Client: The target is a metalloprotease from Defluviimonas sp., possibly just one domain: MRCDAPLVTAEARTPELARATCGAVSEALEALGRCGLTMMQPLLVTVLAAPEHPVHGVCLGYYDSHSRCISVAEPARYPALLPAGDARRDLPPDRLFRGLVAHEVAHAVIAQLPGGTKVAPEHHEFIAAVFEMEVYGPESRAALLAADPVRAEGSRDMVNMGIYALAPRVFGNNAWALYQAEPDGCALVRGIVSGERALGFR

The starting nanobody is: EVQLQASGGGLVQAGGSLRLSCAASRSLSSFMFVGWYRQAPGKQRELVASIYEGDYLNYPDSVKGRFAISRDNAENTVYLQMNSLKPEDTAVYYCNTANSLFRHFWGQGTQVTVSS

Predicted starting complex, target first:
């Protein structure tokens, strides 16, 4: 299905899910665009029962920079795929779907930008988590933040792959807290993409 | 479902070296994340070295330049080479892996004690 958003194609098992995917991508692109992060190349988003990373196996979603394709799990699969104790399991399914799509769209958009291929993995995941949290909306964000408390101002040192791997909800909540604590969160995001700003161990 | 066996800890004088090993019961190449953590008494567990998606290495500033993580996929073993050891490096060291669904697996700890 070609989306109303230019350069976007969505594929899903049903036309209804493909239309929902187009809407989710549009919301993500609008949020990224408010920070000056603009998609420049075609993007295919495929919704699958069990997306599979070619090296690391089954996942919730991924972006392949070589093919410029996003794969995202179907909402019905989230209870089986999310780790036990992940507070996202209790979100409205449409919000969770839009957040996960936004996470992958952020990876895709960053990869298309000048200097985007030099963005470190923890910074890629920081930015993806910010826009995932943005599209969850205020009620869902409040629930997630309450479930996995972090410092109100966040911690720059927690932006690392160790925290990401072991405590992805803490990583995401900390990313949001850092973003909100910045006087200009969009400038922080742009600075990370340009290489002018760094978080974590770098 | 994944068993990790850590070894190579012991007592060493400051300035010395140790190499830790962690043998895995399954292929390490299938894991999104492989890392070494340490925990000193009364402190939180902290990352000291990691490999993300096979080739991205990450070290906190406290160990950068002194510690090196590596893996041998043929032997399903991850290593931590620790050089220029300091008394502050005294801790129990743990190896860990995580898959693409954020399920993580821990080895039993190995004690490293650095005497002054």
């Amino acid at each position: 299905m070609r989306c109303d958003a230019p350069l976007v194609t969505a594929e899903a098992r049903t036309p209804e899910l493909a239309r929902a995917t187009c809407g989710a991508v549009s919301e993500a692109l609008e949020a990224l665009g408010r920070c000056g992060l603009t998609m420049m190349q075609p993007l295919l988003v495929t919704v699958l029962a069990a997306p599979e990373h070619p090296v690391h196996g089954v996942c919730l979603g991924y972006y392949d920079s070589h093919s410029r394709c996003i794969s995202v799990a179907e909402p019905a699969r989230y209870p089986a795929l999310l780790p036990a104790g992940d507070a996202r399991r209790d979100l409205p399914p449409d919000r969770l779907f839009r957040g996960l799509v936004a996470h992958e769209v952020a990876h895709a958009v960053i990869a298309q930008l000048p200097g985007g291929t030099k963005v470190a993995p923890e910074h890629h995941e920081f930015i993806a988590a910010v826009f995932e949290m943005e599209v969850y909306g205020p009620e869902s964000r409040a629930a997630l933040l309450a479930a996995d408390p972090v410092r109100a101002e966040g911690s720059r040192d927690m932006v690392n792959m160790g925290i990401y791997a072991l405590a992805p909800r803490v990583f995401g909540n900390n990313a949001w807290a850092l973003y909100q604590a910045e006087p200009d969160g969009c400038a922080l995001v742009r600075g990370i993409v340009s290489g002018e700003r760094a978080l974590g161990f770098r | 479902e994944v068993q990790l066996q850590a070894s190579g800890g012991g007592l060493v004088q400051a300035g010395g070296s140790l190499r830790l090993s962690c043998a895995a019961s399954r292929s390490l190449s299938s894991f999104m994340f492989v890392g070494w953590y340490r925990q000193a008494p009364g402190k939180q567990r902290e990352l000291v070295a990691s490999i993300y998606e096979g080739d991205y290495l990450n070290y906190p500033d406290s160990v950068k330049g002194r510690f090196a993580i590596s893996r041998d996929n043929a032997e399903n073993t991850v290593y931590l080479q620790m050089n220029s050891l300091k008394p502050e490096d005294t801790a129990v060291y743990y190896c860990n892996t995580a898959n693409s669904l954020f399920r993580h697996f821990w080895g039993q700890g190995t004690q490293v004690t650095v005497s002054s």

Where does it sit?

Consultant: Against target loop residues His53 to Leu60, the patches around Leu81 and Glu122, the largely helical stretch from Asn160 to Pro168, and Phe201 and Arg202. Numbering is sequential along each chain. Every structure and outcome here is computed, and none is measured.

Client: The first trial makes binder substitutions Tyr59→Phe in CDR2 and Leu101→Thr in CDR3. Tyr59 grazes target Phe201, while Leu101 rests on target Val58, Cys59 and Leu81. Is association less stable?

Consultant: Yes, it is predicted to be. Phe59 remains peripheral, but Thr101 only brushes that greasy patch, probably being too short and polar.

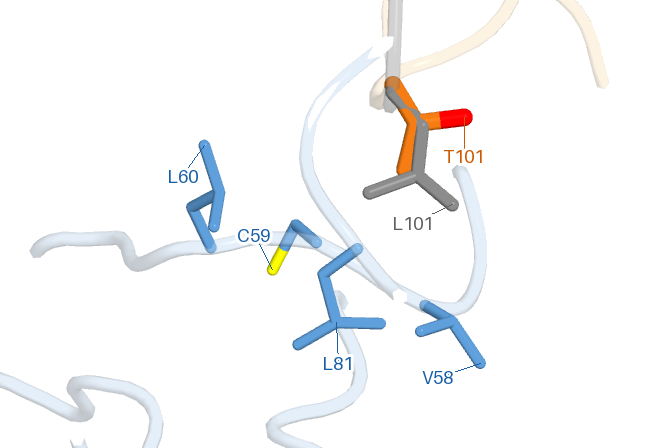
Leu101→Thr near target Val58, Cys59 and Leu81, with the old side chain gray, the new orange and the target blue. The close-ups each come from a single predicted structure, whose polar contacts are dashed; only those that persist from model to model count as bonds in the text.

Client: What happens to affinity with Tyr52→Phe, Glu53→Asp and Ser100→Phe? Tyr52 contacts target Pro121, Met161 and Tyr164; Glu53 meets target His56; Ser100 hydrogen-bonds to that histidine's backbone and touches target Cys59.

Consultant: Predicted affinity falls sharply. Asp53 hydrogen-bonds to His56, but Phe52 loses Tyr164, and Phe100 keeps its neighbors without the backbone bond. A rigid ring may fit poorly at 100.

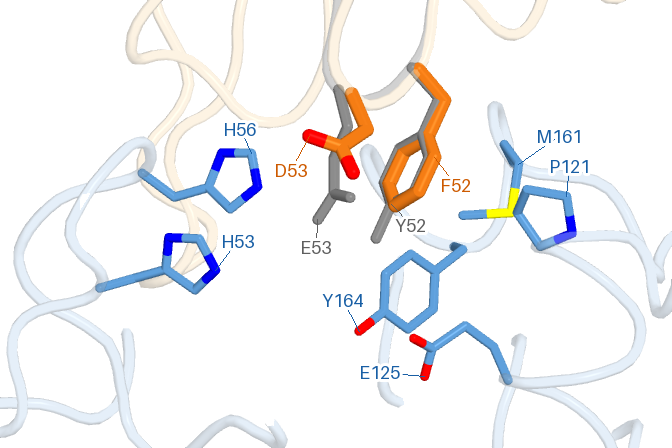
Tyr52→Phe and Glu53→Asp near target His56, Pro121 and Met161.

Client: Do Phe33→Glu, Ser100→Ala and Leu101→Val hurt binding? Phe33, in CDR1, covers target Met161, Gly162 and Ala165; the others line the target's Cys59 loop.

Consultant: Yes, badly, in the prediction. Glu33 keeps only Ala165, and Ala100 and Val101 only Cys59. Lost nonpolar coverage is the likely cost.

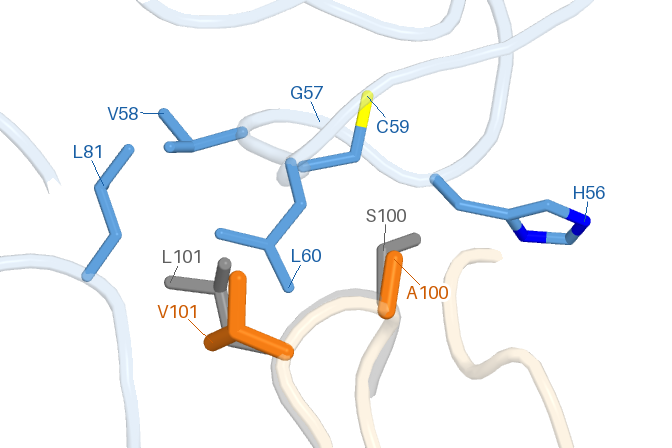
Leu101→Val and Ser100→Ala near target His56, Cys59 and Leu81.

Client: Where does Tyr52→Phe and Glu53→Asp with Asn58→Glu stand against the start? Asn58 leans on target Phe201.

Consultant: Ahead in predicted binding, so it becomes the working design. Phe52 keeps tyrosine's contacts and Asp53 bonds to His56. Glu58 adds target Asn160 and Met161, hydrogen-bonding to the latter's backbone, which may outweigh repulsion from target Glu122. The shared pair casts suspicion on Phe100 earlier, though Glu58 could be compensating here.

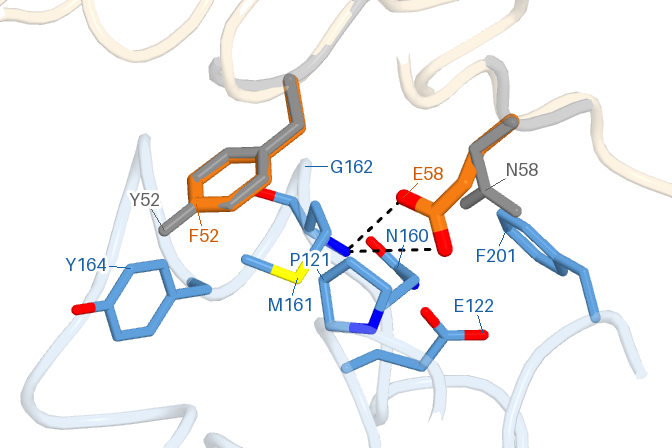
Asn58→Glu and Tyr52→Phe near target Glu122, Met161 and Phe201.

Client: Do Asp53→Glu and Tyr56→Ile destabilize the complex? Asp53 bonds to target His56; Tyr56 lies on target Pro121, Glu122 and Met161, hydrogen-bonding to Glu122 and Arg202.

Consultant: Yes, predicted stability drops greatly, and no reliable placement emerges. Glu53 was present at the start, so I suspect Ile56, which lacks both ring and hydroxyl.

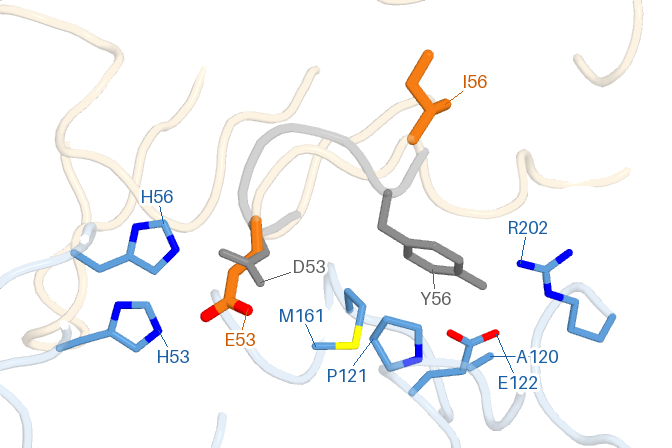
Tyr56→Ile and Asp53→Glu overlaid on the earlier pose, near target His56 and Glu122.

Client: How does affinity respond to Phe33→Leu, Glu58→Tyr and Phe102→His? Phe33 and Glu58 meet target Met161; Phe102 covers target Tyr164, Ala165 and Pro168.

Consultant: Expected affinity plunges. The binder's position is too uncertain to read contacts, though altering several residues along one helix may spoil the fit.

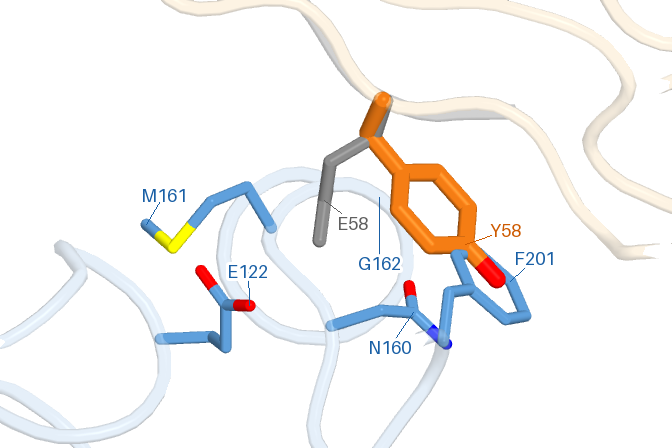
Glu58→Tyr overlaid on the earlier pose, near target Met161 and Phe201.

Client: Are Tyr56→Trp, Tyr59→Phe and Ser100→Ala harmful? Tyr56 bonds to target Glu122 and Arg202, Tyr59 skims target Phe201, and Ser100 now bonds to the target backbone at His56 and Val58.

Consultant: Yes, modelled binding suffers. Trp56 retains the Glu122 bond but loses the Arg202 bond and Met161 contact. Phe59 stays marginal, and Ala100 gives up its hydrogen bonds with no bulk in return. Either loss could matter.

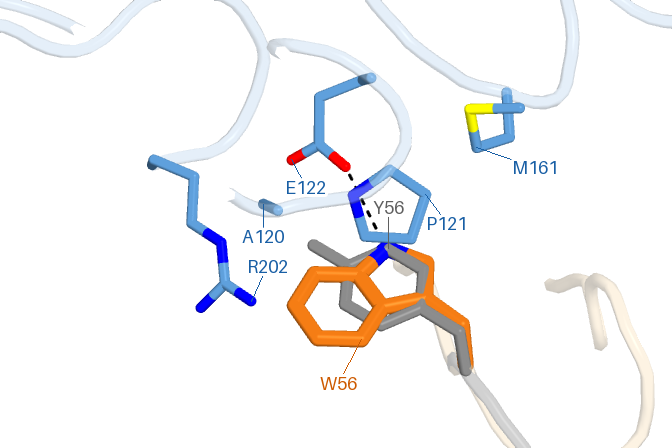
Tyr56→Trp near target Pro121, Glu122 and Arg202.

Client: How do Met32→Leu and Phe52→Met compare with the working design? Met32 spans target His56 and Tyr164; Phe52 sits on target Pro121, Met161 and Tyr164.

Consultant: Far behind, by prediction. Leu32 loses Tyr164, Met52 loses Pro121, and binder His104 drops a bond to the target backbone. Methionine's reach at 32 and a flat ring at 52 may both matter.

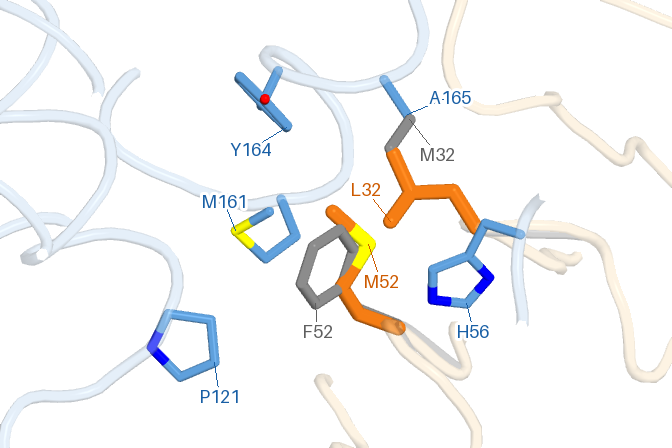
Phe52→Met and Met32→Leu near target His56, Pro121 and Tyr164.

Client: Do Glu58→Thr and Tyr59→Ser loosen the association? Glu58 reaches target Asn160, Met161 and Phe201; Tyr59 is at the rim.

Consultant: Yes, the computed complex is less stable. Ser59 stays peripheral, Thr58 keeps only Phe201, and binder Tyr56 loses its Arg202 bond. Threonine is probably too short to reach Met161's backbone.

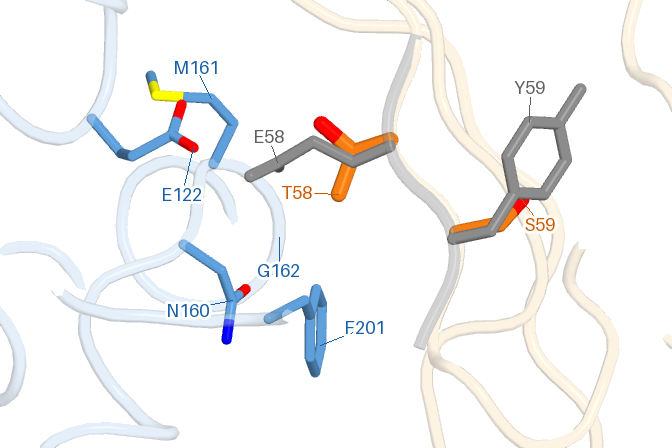
Glu58→Thr and Tyr59→Ser near target Met161 and Phe201.

Client: What becomes of affinity with Tyr59→Glu, Leu101→Glu and His104→Trp? Tyr59 skims target Phe201, Leu101 fills the greasy patch, and His104 bonds to the target backbone at Ala165 and Leu166.

Consultant: It is predicted to fall steeply, with no trustworthy arrangement. Burying charge at 101 or crowding the helix at 104 could be responsible.

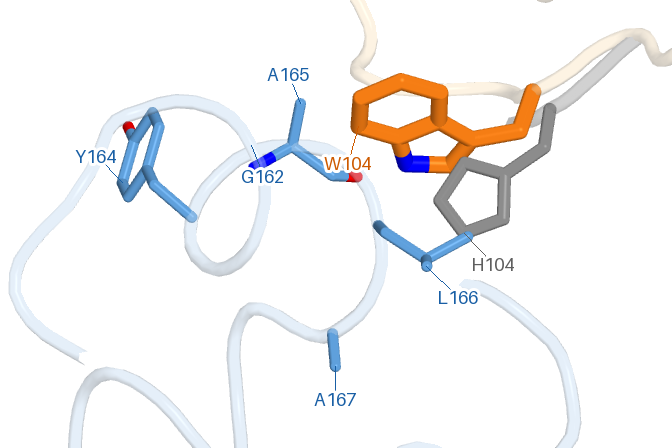
His104→Trp overlaid on the earlier pose, near target Ala165 and Leu166.

Client: Do Phe31→Tyr, Tyr56→Gln and Arg103→Tyr impair binding? Phe31's backbone bonds to target His56, Tyr56 to target Glu122 and Arg202, and Arg103 to target Ala80's backbone.

Consultant: Yes, severely in the model, which cannot place the binder confidently. Losing the ring at 56 or arginine's hydrogen bond is a plausible cause.

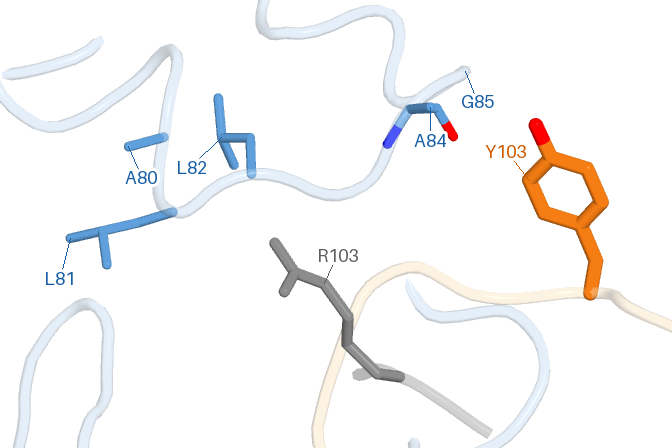
Arg103→Tyr overlaid on the earlier pose, near target Ala80 and Leu81.

Client: Where do Ser100→Ile and His104→Ile leave us? Both old residues hydrogen-bond to target backbone, beside Cys59 and Leu166 respectively.

Consultant: Ahead in predicted binding, and this becomes the working design. Ile100 nestles against target His53, His56 and Cys59, while Ile104 stays on Leu166. Added nonpolar contact apparently outweighs the lost hydrogen bonds, including binder Tyr56's to Arg202.

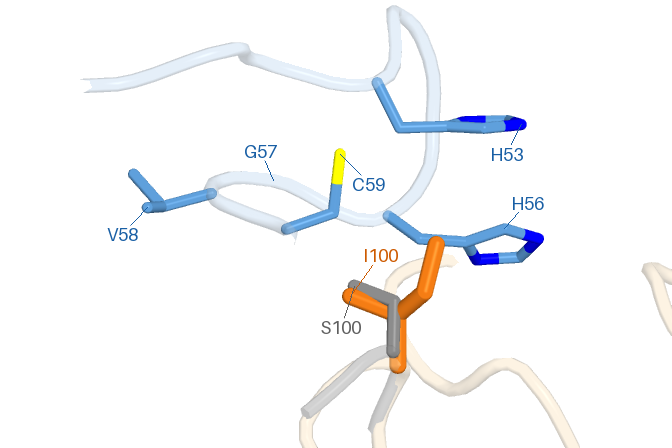
Ser100→Ile near target His53, His56 and Cys59.

Client: Is the complex less stable with Tyr56→Trp, Ala98→Leu and Leu101→Tyr? Tyr56 bonds to target Glu122, Ala98 grazes target Ala165 and Leu166, and Leu101 occupies its patch.

Consultant: Much less, the prediction says, and the geometry is uncertain. Every substitution adds bulk, so crowding is possible.

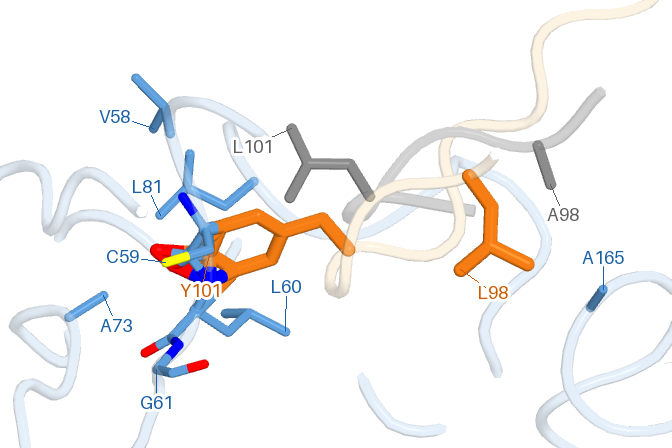
Leu101→Tyr and Ala98→Leu near target Cys59, Leu81 and Ala165.

Client: And affinity with Ser30→His, Ile100→Leu and Phe102→Thr? Ser30's backbone bonds to target His56, Ile100 sits by the target histidines, and Phe102 covers target Pro83, Tyr164, Ala165 and Pro168.

Consultant: Computed affinity drops heavily. His30 bonds to target Val55's backbone and Leu100 keeps isoleucine's contacts, but Thr102 retains only Pro168. That shrunken footprint is the likeliest cause.

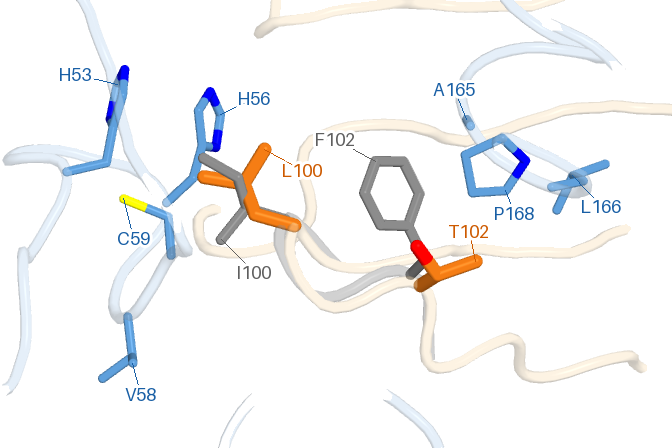
Ile100→Leu and Phe102→Thr near target His56, Cys59 and Pro168.

Client: Do Ser29→Ala, Phe102→Tyr and Ile104→Asn hurt? Ser29 skims target Val55 and His56, Phe102 lies along the helix, and Ile104 touches target Leu166.

Consultant: No, they are predicted to help, and all carry into the working design. Tyr102 hydrogen-bonds to target Tyr164, Asn104 to target Ala165's backbone, and Tyr56 regains its Arg202 bond. Ala29 stays marginal. These bonds probably offset some lost packing, though no substitution is tested alone.

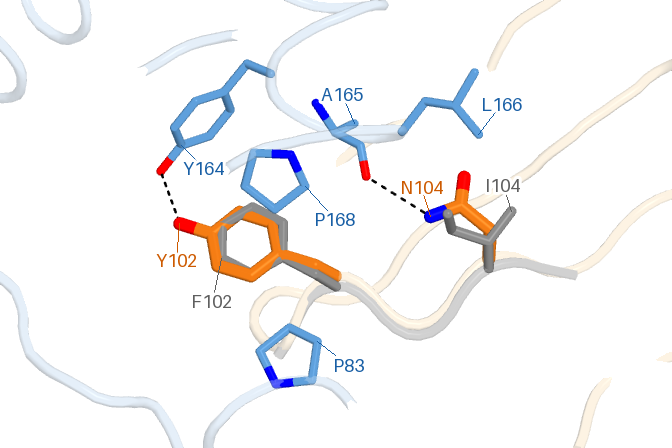
Phe102→Tyr and Ile104→Asn near target Tyr164, Ala165 and Leu166.

Client: Where do Phe33→Ile, Tyr56→Gly and Leu101→Glu stand? The old residues cover the target around Gly162, Pro121 and Leu81, respectively.

Consultant: Far behind in predicted binding, without a dependable pose. Removing rings and putting charge on a greasy patch probably undermines several anchors together.

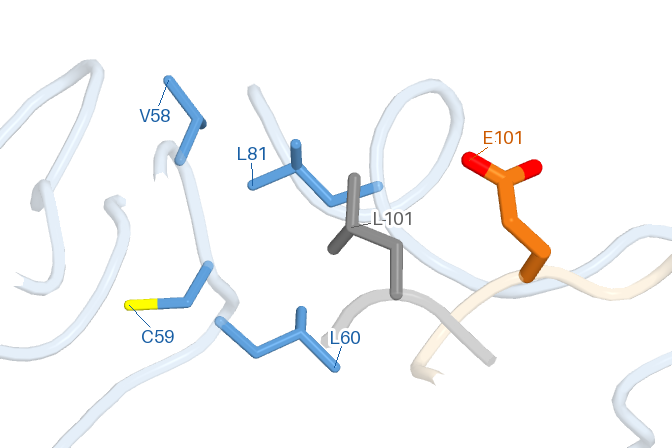
Leu101→Glu overlaid on the earlier pose, near target Cys59 and Leu81.

Client: Do Ile100→Met and Tyr102→Lys weaken association? Ile100 contacts target His53, His56 and Cys59; Tyr102 contacts target Pro83, Tyr164 and Pro168.

Consultant: No, predicted stability is about the same, so the working design stays. Met100 keeps those neighbors. Lys102 loses Pro83 but still touches Pro168 and bonds to Tyr164, its long chain perhaps replacing the ring.

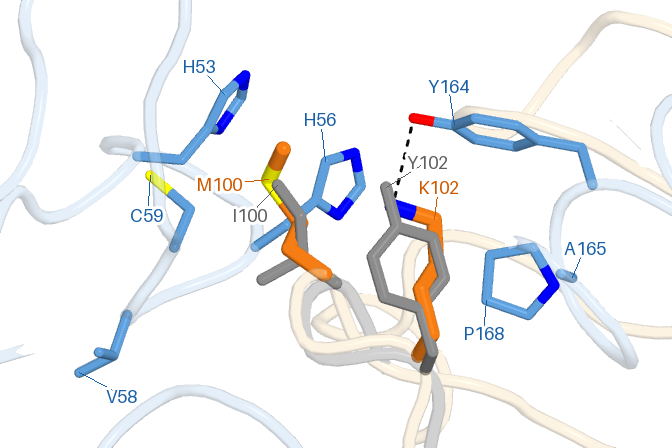
Ile100→Met and Tyr102→Lys near target His56, Tyr164 and Pro168.

Client: Which design is best overall?

Consultant: The one carrying Ser29→Ala, Tyr52→Phe, Glu53→Asp, Asn58→Glu, Ser100→Ile, Phe102→Tyr and His104→Asn. It has a confidently modelled interface and far better predicted binding than the start: EVQLQASGGGLVQAGGSLRLSCAASRSLASFMFVGWYRQAPGKQRELVASIFDGDYLEYPDSVKGRFAISRDNAENTVYLQMNSLKPEDTAVYYCNTANILYRNFWGQGTQVTVSS

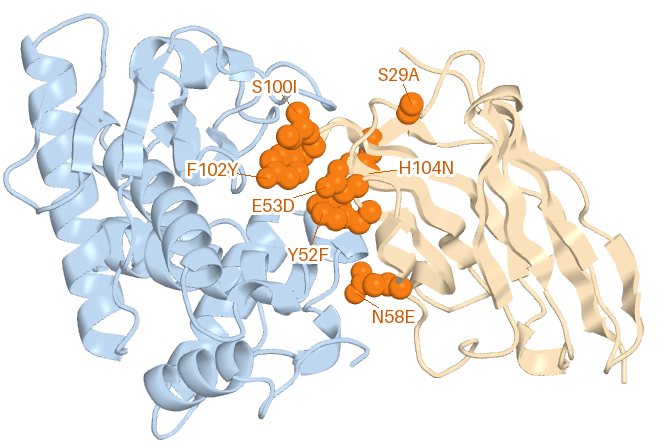
The final complex, with target pale blue, binder pale orange and changed side chains as orange spheres.

Client: What does this target want from a binder?

Consultant: The predictions favor aromatic binder residues at 33 and 52 against target Met161, tyrosine at 56 beside target Glu122 and Arg202, and Met32 reaching target Tyr164. On the target's His56 and Cys59 loop, they favor Asp53 for hydrogen bonding, isoleucine or methionine at 100, and Leu101.

Along the helix, they favor Glu58 and Asn104 bonding to target backbone, and a long side chain at 102 that both packs and hydrogen-bonds, such as tyrosine or lysine. Because substitutions come in groups, each preference is an inference. The predictions argue against removing the rings at 33, 52 and 56, shortening 58 or 102, and putting anything smaller, bulkier or charged at 101.